# Redesigning a nanobody against a Paenibacillus DUF1292 protein

The target is a DUF1292 domain-containing protein from Paenibacillus.

Target sequence: MTEQNSSQELKEVHIQQAQMTRDENGAYLGQVVFGVDGQSSIYEITFHSKKGKEWDYSLHFAGEPRLEEEMLQMDSWIEENDDLFDYLLDAAWSKLPE

Starting nanobody, numbered sequentially along the chain: QVQLQESGGGLVQPGGSLRLSCAASGDILRFRIMGWYRQSPGKQRELVATIKDKGIRRHVYSVKGRFTISRENAKNAWYLQMNSLKPEDTGVYYCHARDYYKRESWGQGTQVTVSS

A model of the two together, with the target as the first chain:
């Protein structure tokens, strides 16, 4: 059974850890550790926002660097795909305490 | 073709700060992604930071918390504020932009040297 295009692509991403906290100034600090079907690399994306509206993110290998080509592809994928960005951010956001 | 021109590079001591500017010859609202890359001697050019048309910023891990990309649409410019500079930040910094048709524009580069 075939699945819808963008929904299919998000199913290839597997969240391993997710969290969101607030610092002493009330800013949001998020983290998601995830893997991708067909890749050996595990990634960490971190999120920061002073008020929860404008977001900054950073992408990093979670552990030993594997393949630089995979990082380049992941960078491009997140940068070009707002649904993927939102999916990762929502995973972190859902872990915000009360 | 939109022309990009960097300014603000120079020599600075470790722990110091610099602010790079990228001036575009045309309306930057045409760009989907604006950014900064750098190239250290003997290494490949690498991404440093981007800002998307929707305002989402990205910084590579090695500069997270130290560098901040920003833009000023009215001035057709974007910036890289570089704080807490380290010797490993030394290199030629290029501004870069990509439009909605994935056509790219590059600046000529500005040298940043972090040395005691």
């Amino acid at each position: 059974m075939t699945e819808q295009n963008s929904s299919q692509e998000l199913k290839e991403v597997h969240i391993q850890q997710a969290q969101m906290t607030r610092d002493e100034n009330g800013a949001y600090l998020g983290q998601v550790v995830f893997g991708v079907d067909g890749q050996s690399s595990i990634y960490e994306i971190t999120f920061h926002s002073k008020k929860g509206k404008e977001w900054d993110y950073s992408l990093h290998f979670a552990g030993e660097p594997r393949l630089e080509e995979e990082m380049l592809q992941m960078d491009s994928w997140i940068e070009e795909n707002d649904d993927l960005f939102d999916y990762l951010l929502d995973a972190a956001w859902s872990k915000l305490p009360e | 073709q939109v022309q990009l021109q960097e300014s603000g590079g120079g020599l600075v001591q470790p722990g110091g700060s610099l602010r790079l500017s990228c001036a575009a010859s045309g309306d930057i609202l045409r760009f989907r992604i604006m950014g900064w890359y750098r190239q250290s001697p003997g290494k490949q050019r690498e991404l440093v930071a981007t800002i998307k048309d929707k305002g989402i910023r990205r910084h590579v891990y090695s500069v997270k918390g130290r560098f901040t990309i920003s833009r000023e649409n009215a001035k057709n410019a974007w910036y890289l504020q570089m704080n807490s500079l380290k010797p490993e930040d030394t290199g030629v910094y290029y501004c870069h932009a990509r439009d909605y048709y994935k056509r790219e524009s590059w600046g000529q580069g500005t040298q940043v040297t972090v040395s005691s």

All structures and binding outcomes here are computed predictions, not measurements.

## Design 1: I56V/H59F

In the binder's CDR2, Ile56 rests against target Tyr57 and Phe85. His59 hydrogen-bonds to target Asp56 and, through its backbone, to Tyr57 and Ser58. What do valine and phenylalanine do here?

Result: Predicted binding is improved, making this the working design. Val56 keeps both aromatic neighbors, while Phe59 retains the backbone bonds and lies against target Asp56. A nonpolar ring may suit this strand, though either change could be responsible.

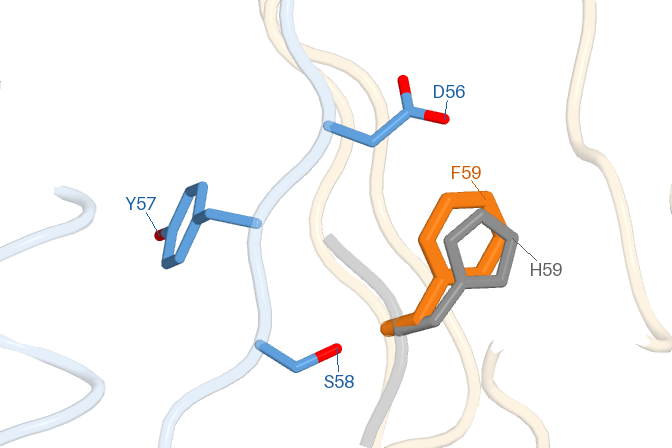
H59F beside target Asp56, Tyr57 and Ser58, with the old side chain gray, the new one orange and target residues blue. In every panel, a dashed line is a polar contact in that particular model; the text goes by what most predictions agree on, which may be fewer bonds.

## Design 2: I33K

Binder Ile33, in CDR1, leans on target Glu79. How does a positive charge fare beside this acid?

Result: Computed binding goes down, and the change is dropped. No reliable pose emerges, so the contacts offer no explanation.

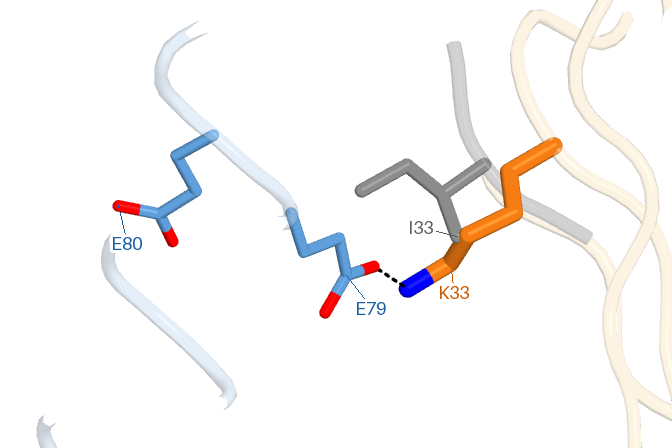
I33K with target Glu79 and Glu80.

## Design 3: K52L/R58N

In CDR2, Lys52 bonds to the backbone of target Glu79 and forms a salt bridge with Asp82. Arg58 lies against target Tyr57 and pairs with Asp75 and Glu79. What if both become neutral?

Result: Predicted binding is greatly reduced, and the pose is uncertain. The pair is discarded, with no way to divide the blame from this design alone.

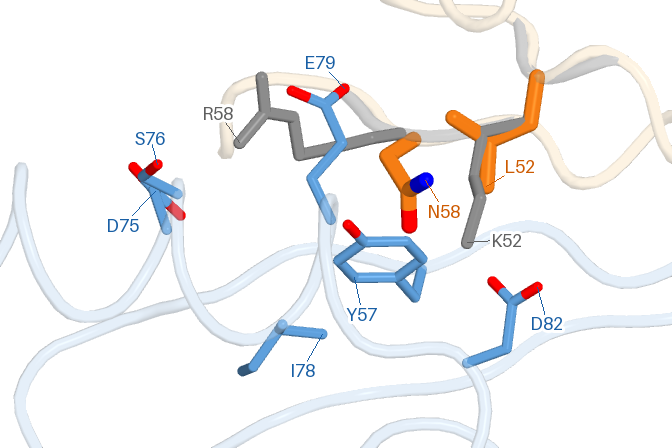
K52L/R58N overlaid on the earlier pose, with target Tyr57, Asp75, Glu79 and Asp82.

## Design 4: K52L

What happens when leucine replaces only Lys52, the binder's link to target Asp82 and the Glu79 backbone?

Result: Computed binding drops sharply, again without a dependable pose, so Lys52 stays. Leucine can form neither a salt bridge nor a side-chain hydrogen bond, which probably explains the loss.

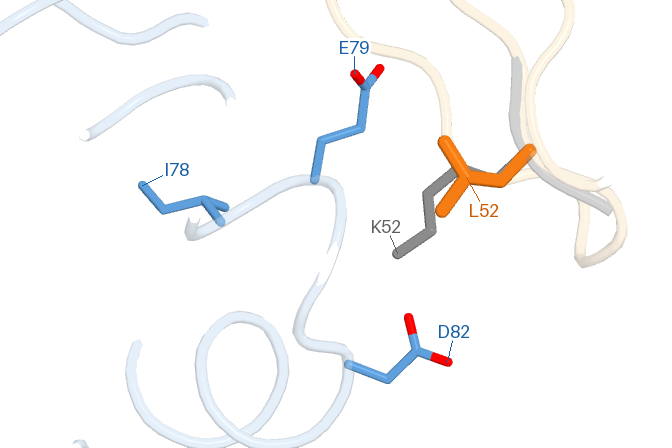
K52L overlaid on the earlier pose, with target Ile78, Glu79 and Asp82.

## Design 5: R58N

Binder Arg58 spans target Tyr57, Asp75 and Glu79, forming salt bridges with both acids. What does asparagine do on its own?

Result: Predicted binding is greatly improved, and R58N joins the working design. Asn58 still touches target Tyr57 and hydrogen-bonds to both acids. A compact amide may fit between strand and helix better than a long, flexible arginine. In Design 3, K52L evidently masked this benefit.

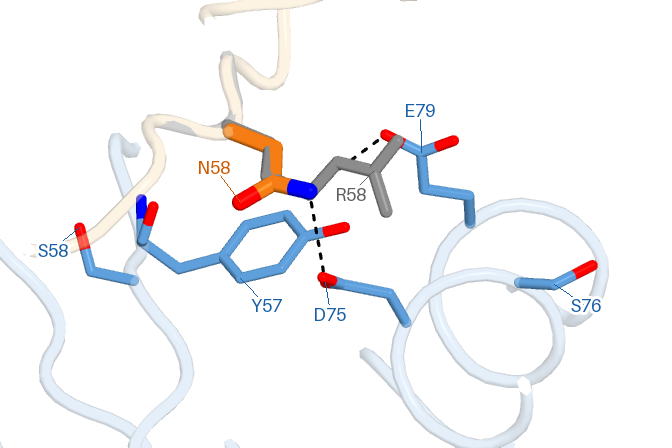
R58N among target Tyr57, Asp75 and Glu79.

## Design 6: F59Q

Binder Phe59 covers target Asp56 while its backbone bonds to Tyr57 and Ser58. How does polar glutamine compare?

Result: Computed binding falls steeply, and Phe59 is kept. With no trustworthy pose the reason is tentative, but the ring may supply packing that a flexible amide cannot.

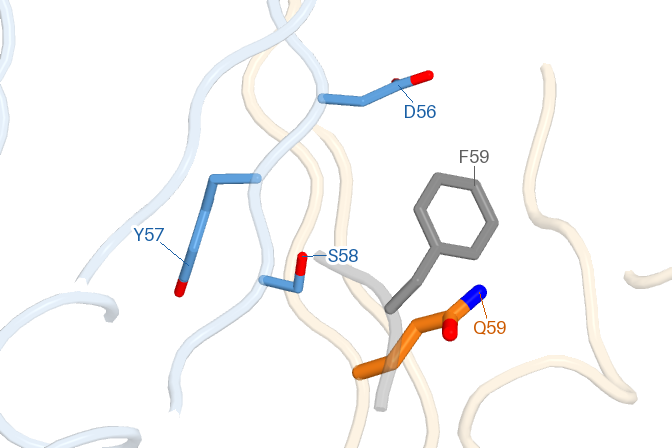
F59Q beside target Asp56, Tyr57 and Ser58.

## Design 7: N58R/F59H

Binder Asn58 bonds to target Asp75 and Glu79, and Phe59 lies on Asp56. What if both revert to their starting residues?

Result: Predicted binding is much reduced, so neither reversal is kept. Arg58 pairs with target Asp75 and His59 bonds to Asp56, but position 58 loses Glu79, and binder Arg32 leaves target Glu80. The drop agrees with Design 5, though histidine's share is unknown.

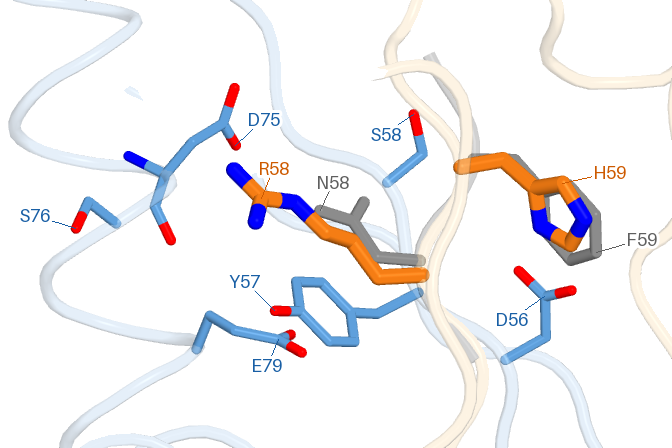
N58R/F59H with target Asp56, Tyr57, Asp75 and Glu79.

## Design 8: I33K/V56H

Binder Ile33 now only grazes target Glu79 and Glu80, while Val56 sits against Tyr57 and Phe85. What do lysine and histidine bring together?

Result: Computed binding goes up, and both changes enter the working design. Lys33 forms salt bridges with both glutamates, although binder Arg32 loses its contacts with them. His56 packs against target Trp55 and Phe85 and hydrogen-bonds to the Trp55 backbone. Since I33K alone was unfavorable earlier, either histidine drives the gain or lysine's effect depends on its surroundings.

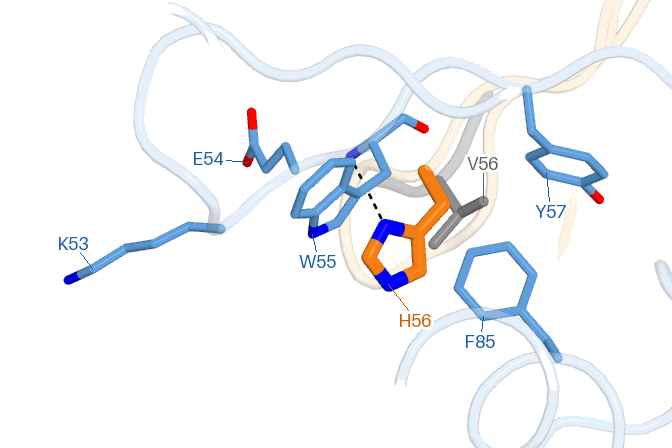
V56H near target Trp55, Tyr57 and Phe85.

## Design 9: R57K/N58W

Binder Arg57 pairs backbone to backbone with target Trp55 and Tyr57 and forms a salt bridge with Asp56. Asn58 bonds to target Asp75 and Glu79. How do lysine and tryptophan fare?

Result: Predicted binding is strongly reduced, no clear pose is found, and the pair is dropped. Lysine preserves the charge, so tryptophan's bulk is the likelier cause, but neither is tested alone.

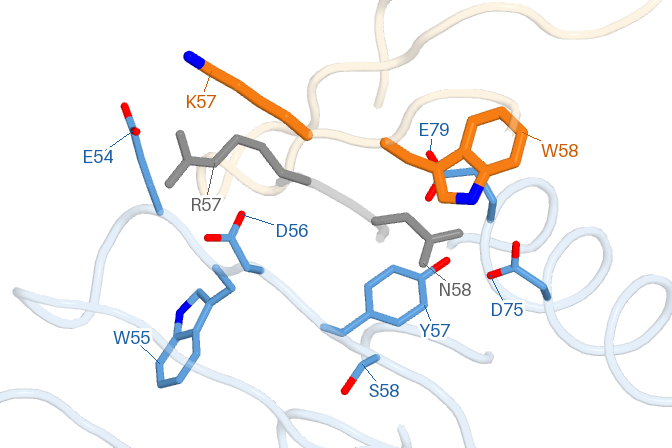
R57K/N58W with target Trp55, Asp56, Tyr57, Asp75 and Glu79.

## Design 10: R57L/F59Y

Binder Arg57 and Phe59 both touch target Asp56 and bond to the backbone of its strand. What follows from leucine and tyrosine?

Result: Computed binding goes far down, leaving the working design as it was. The pose is unreliable, and the cause could be the missing charge, the added hydroxyl or both.

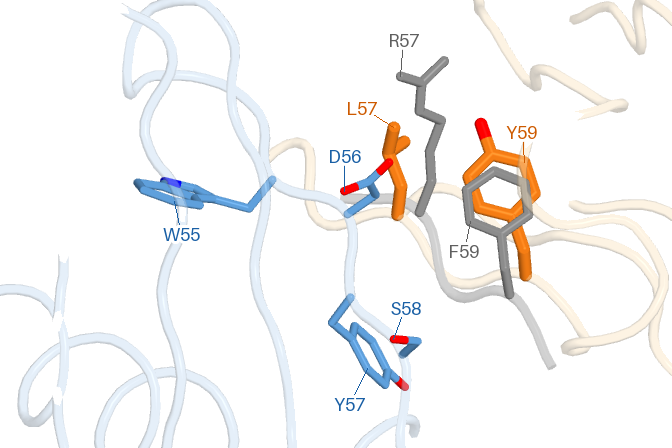
R57L/F59Y along target Trp55, Asp56, Tyr57 and Ser58.

## Design 11: H56I

Binder His56 touches target Trp55 and Phe85 and bonds to the Trp55 backbone. What does the original isoleucine do in this setting?

Result: Predicted binding is greatly reduced, and His56 stays. Ile56 packs against target Tyr57 and Phe85 but gives up Trp55. Binder Asn58 gains a bond to target Tyr57, while binder Thr50 loses its packing against Glu79. This single change shows that histidine matters, probably through its hold on Trp55.

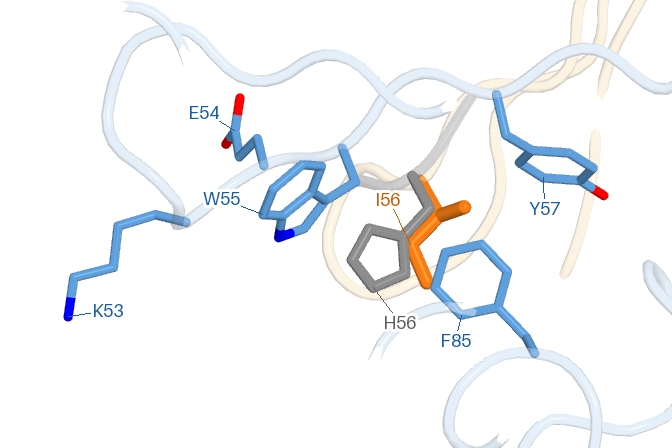
H56I near target Trp55, Tyr57 and Phe85.

## Design 12: R32K/K33V

In CDR1, Arg32 forms a salt bridge with target Asp82, and Lys33 with Glu79 and Glu80. What happens with lysine at 32 and valine at 33?

Result: Predicted binding is essentially unchanged, and the working design is retained. Lys32 keeps the bridge to target Asp82, Val33 merely rests on Glu79, and binder Asn58 loses its bond to Glu79. The salt bridges from position 33 appear dispensable, at least in this combination.

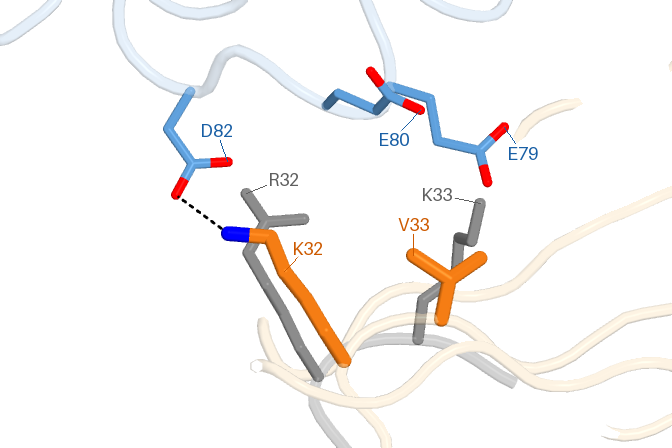
R32K/K33V with target Glu79, Glu80 and Asp82.

## Design 13: R32E/F59T

Binder Arg32 pairs with target Asp82, and Phe59 covers Asp56. What do a charge reversal and a small polar residue do?

Result: Computed binding drops heavily, and both are discarded. Glu32 finds no lasting contact. Thr59 keeps the backbone bonds, but neither it nor binder Arg57 packs against target Asp56. Charge repulsion and lost packing may both contribute.

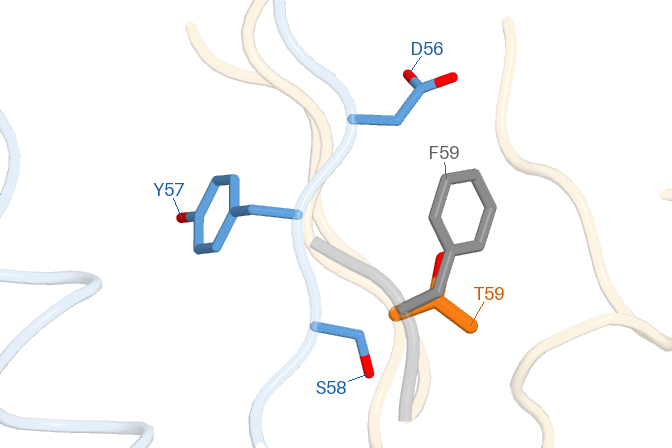
F59T beside target Asp56, Tyr57 and Ser58.

## Design 14: R32Y/N58R

Binder Arg32 reaches target Asp82, while Asn58 bonds to Asp75 and Glu79. How do tyrosine and arginine compare?

Result: Predicted binding is sharply reduced, so the pair is set aside. Tyr32 loses target Asp82 and only brushes Glu80. Arg58 forms salt bridges with target Asp75 and Glu79, yet Design 5 favored asparagine over those same bridges. Either change could be costly.

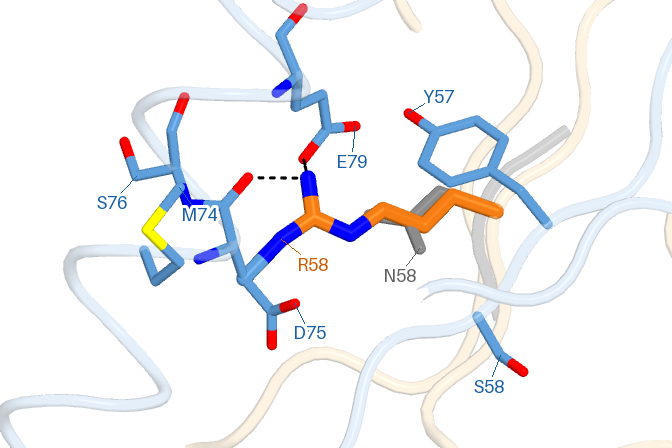
N58R among target Tyr57, Asp75 and Glu79.

## Design 15: H56V/N58W

Binder His56 contacts target Trp55 and Phe85, and Asn58 contacts Tyr57, Asp75 and Glu79. What if the first shrinks and the second grows?

Result: Computed binding goes down substantially, and neither change is adopted. No convincing pose emerges. Valine cannot make histidine's side-chain hydrogen bond, and tryptophan may crowd the target helix.

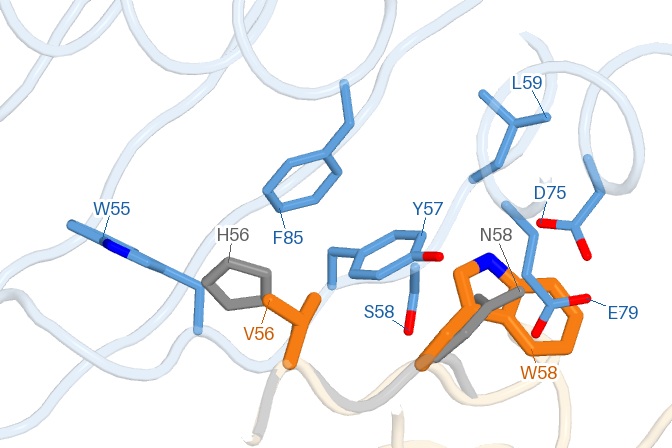
H56V/N58W overlaid on the earlier pose, with target Trp55, Tyr57, Asp75, Glu79 and Phe85.

## Design 16: H56Y

Binder His56 holds target Trp55 and Phe85. How does a larger polar ring behave there?

Result: Predicted binding is greatly reduced, and histidine remains. Tyr56 touches only target Phe85. Binder Arg32 gains a bond to the backbone of target Glu79, while binder Thr50 stops packing against that residue. Tyrosine's hydroxyl probably sits too far out to reproduce the bond to Trp55.

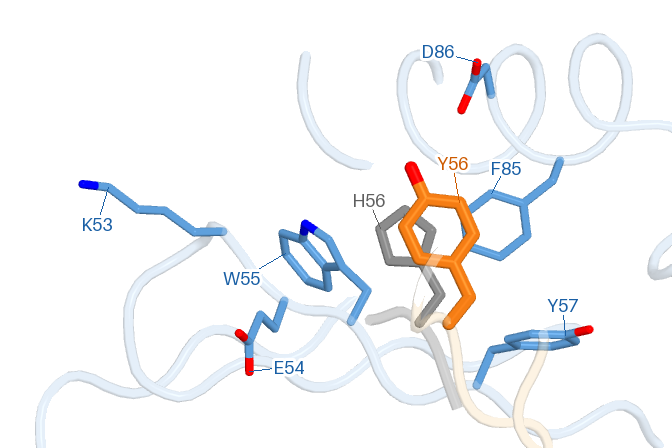
H56Y near target Trp55, Tyr57 and Phe85.

## Design 17: H56R

What happens when arginine replaces binder His56, with its backbone-directed bond to target Trp55 and packing against Phe85?

Result: Computed binding falls a long way, and the change is dropped. Arg56 lies against target Tyr57 and Phe85 and adds a salt bridge with Asp82. Like isoleucine and tyrosine, however, it loses Trp55, which seems to matter more.

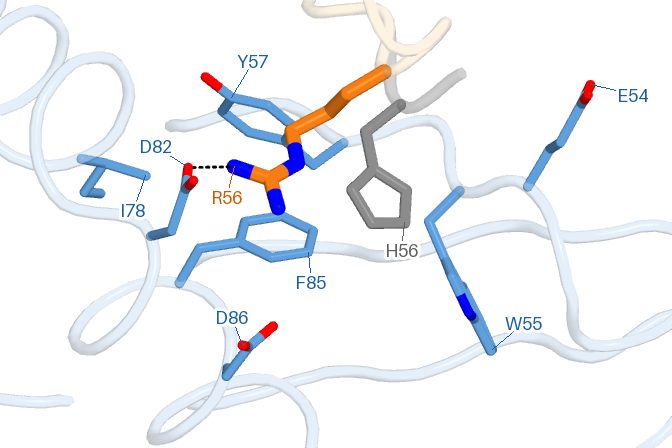
H56R with target Trp55, Tyr57, Asp82 and Phe85.

## Design 18: T50S/N58G

Binder Thr50, in CDR2, touches and hydrogen-bonds to target Glu79, while Asn58 bonds to Asp75 and Glu79. What does trimming both do?

Result: Predicted binding is reduced, so both stay as they were. Ser50 keeps its hydrogen bond, but Gly58 makes only faint contact, and binder Phe59 loses its bond to target Ser58. Binder framework residues Gln44 and Leu47 newly touch target Leu72 and Glu79, respectively, apparently without making up for the losses.

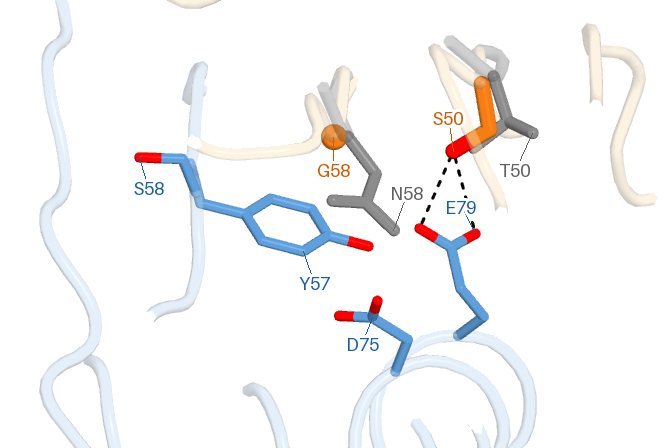
T50S/N58G with target Tyr57, Ser58, Asp75 and Glu79.

## Design 19: H56I/R57Y

Binder His56 contacts target Trp55 and Phe85, while Arg57 follows the target strand and pairs with Asp56. How do isoleucine and tyrosine fare together?

Result: Computed binding goes down steeply, with no dependable pose, and the pair is discarded. H56I alone was already very costly, so this says little about R57Y.

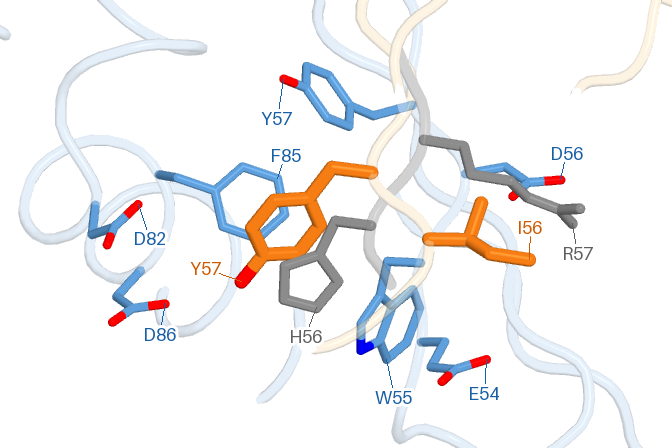
H56I/R57Y overlaid on the earlier pose, with target Trp55, Asp56, Tyr57 and Phe85.

## What this target wants from a binder

The best overall is Design 8, carrying I33K/I56H/R58N/H59F relative to the start. Its predicted binding is greatly improved, and its interface is modelled with confidence.

Final sequence: QVQLQESGGGLVQPGGSLRLSCAASGDILRFRKMGWYRQSPGKQRELVATIKDKGHRNFVYSVKGRFTISRENAKNAWYLQMNSLKPEDTGVYYCHARDYYKRESWGQGTQVTVSS

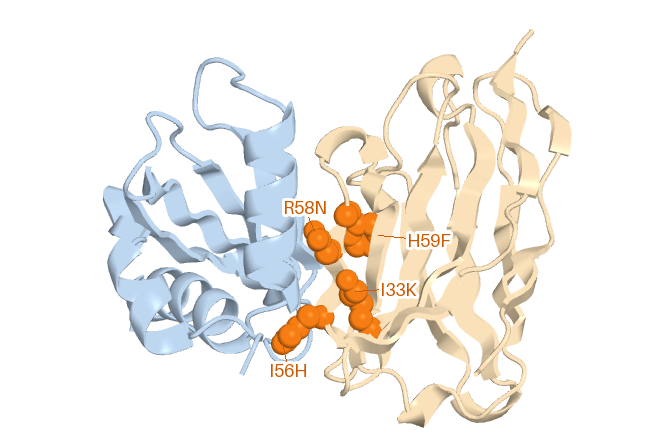
The final complex, with the target pale blue, the binder pale orange and side chains that differ from the start as orange spheres.

The predictions favor a CDR2 whose backbone, at positions 57 and 59, pairs with target residues Trp55 to Ser58. Single changes support four binder side chains. Lys52 supplies a positive charge for target Asp82, and His56 a small polar ring that bonds to the Trp55 backbone and touches Phe85. Asn58 offers a compact amide to target Asp75 and Glu79, and Phe59 a nonpolar ring over Asp56.

Evidence elsewhere comes mostly from paired changes. It favors keeping binder Arg57 beside target Asp56, a positive residue at 32 near Asp82, and a hydroxyl at 50 for Glu79. Position 33 appears more tolerant. Binder Arg98 in CDR3, which pairs with target Glu80, is untested, as are the framework contacts from Tyr61 and Lys64 to target His60 and Thr46.

The predictions disfavor leucine at binder position 52, isoleucine, tyrosine or arginine at 56, arginine and probably tryptophan at 58, and glutamine at 59. Although this target surface is acidic, they do not reward positive charge everywhere: at 56 and 58, smaller hydrogen-bonding side chains outperform arginine and its salt bridges.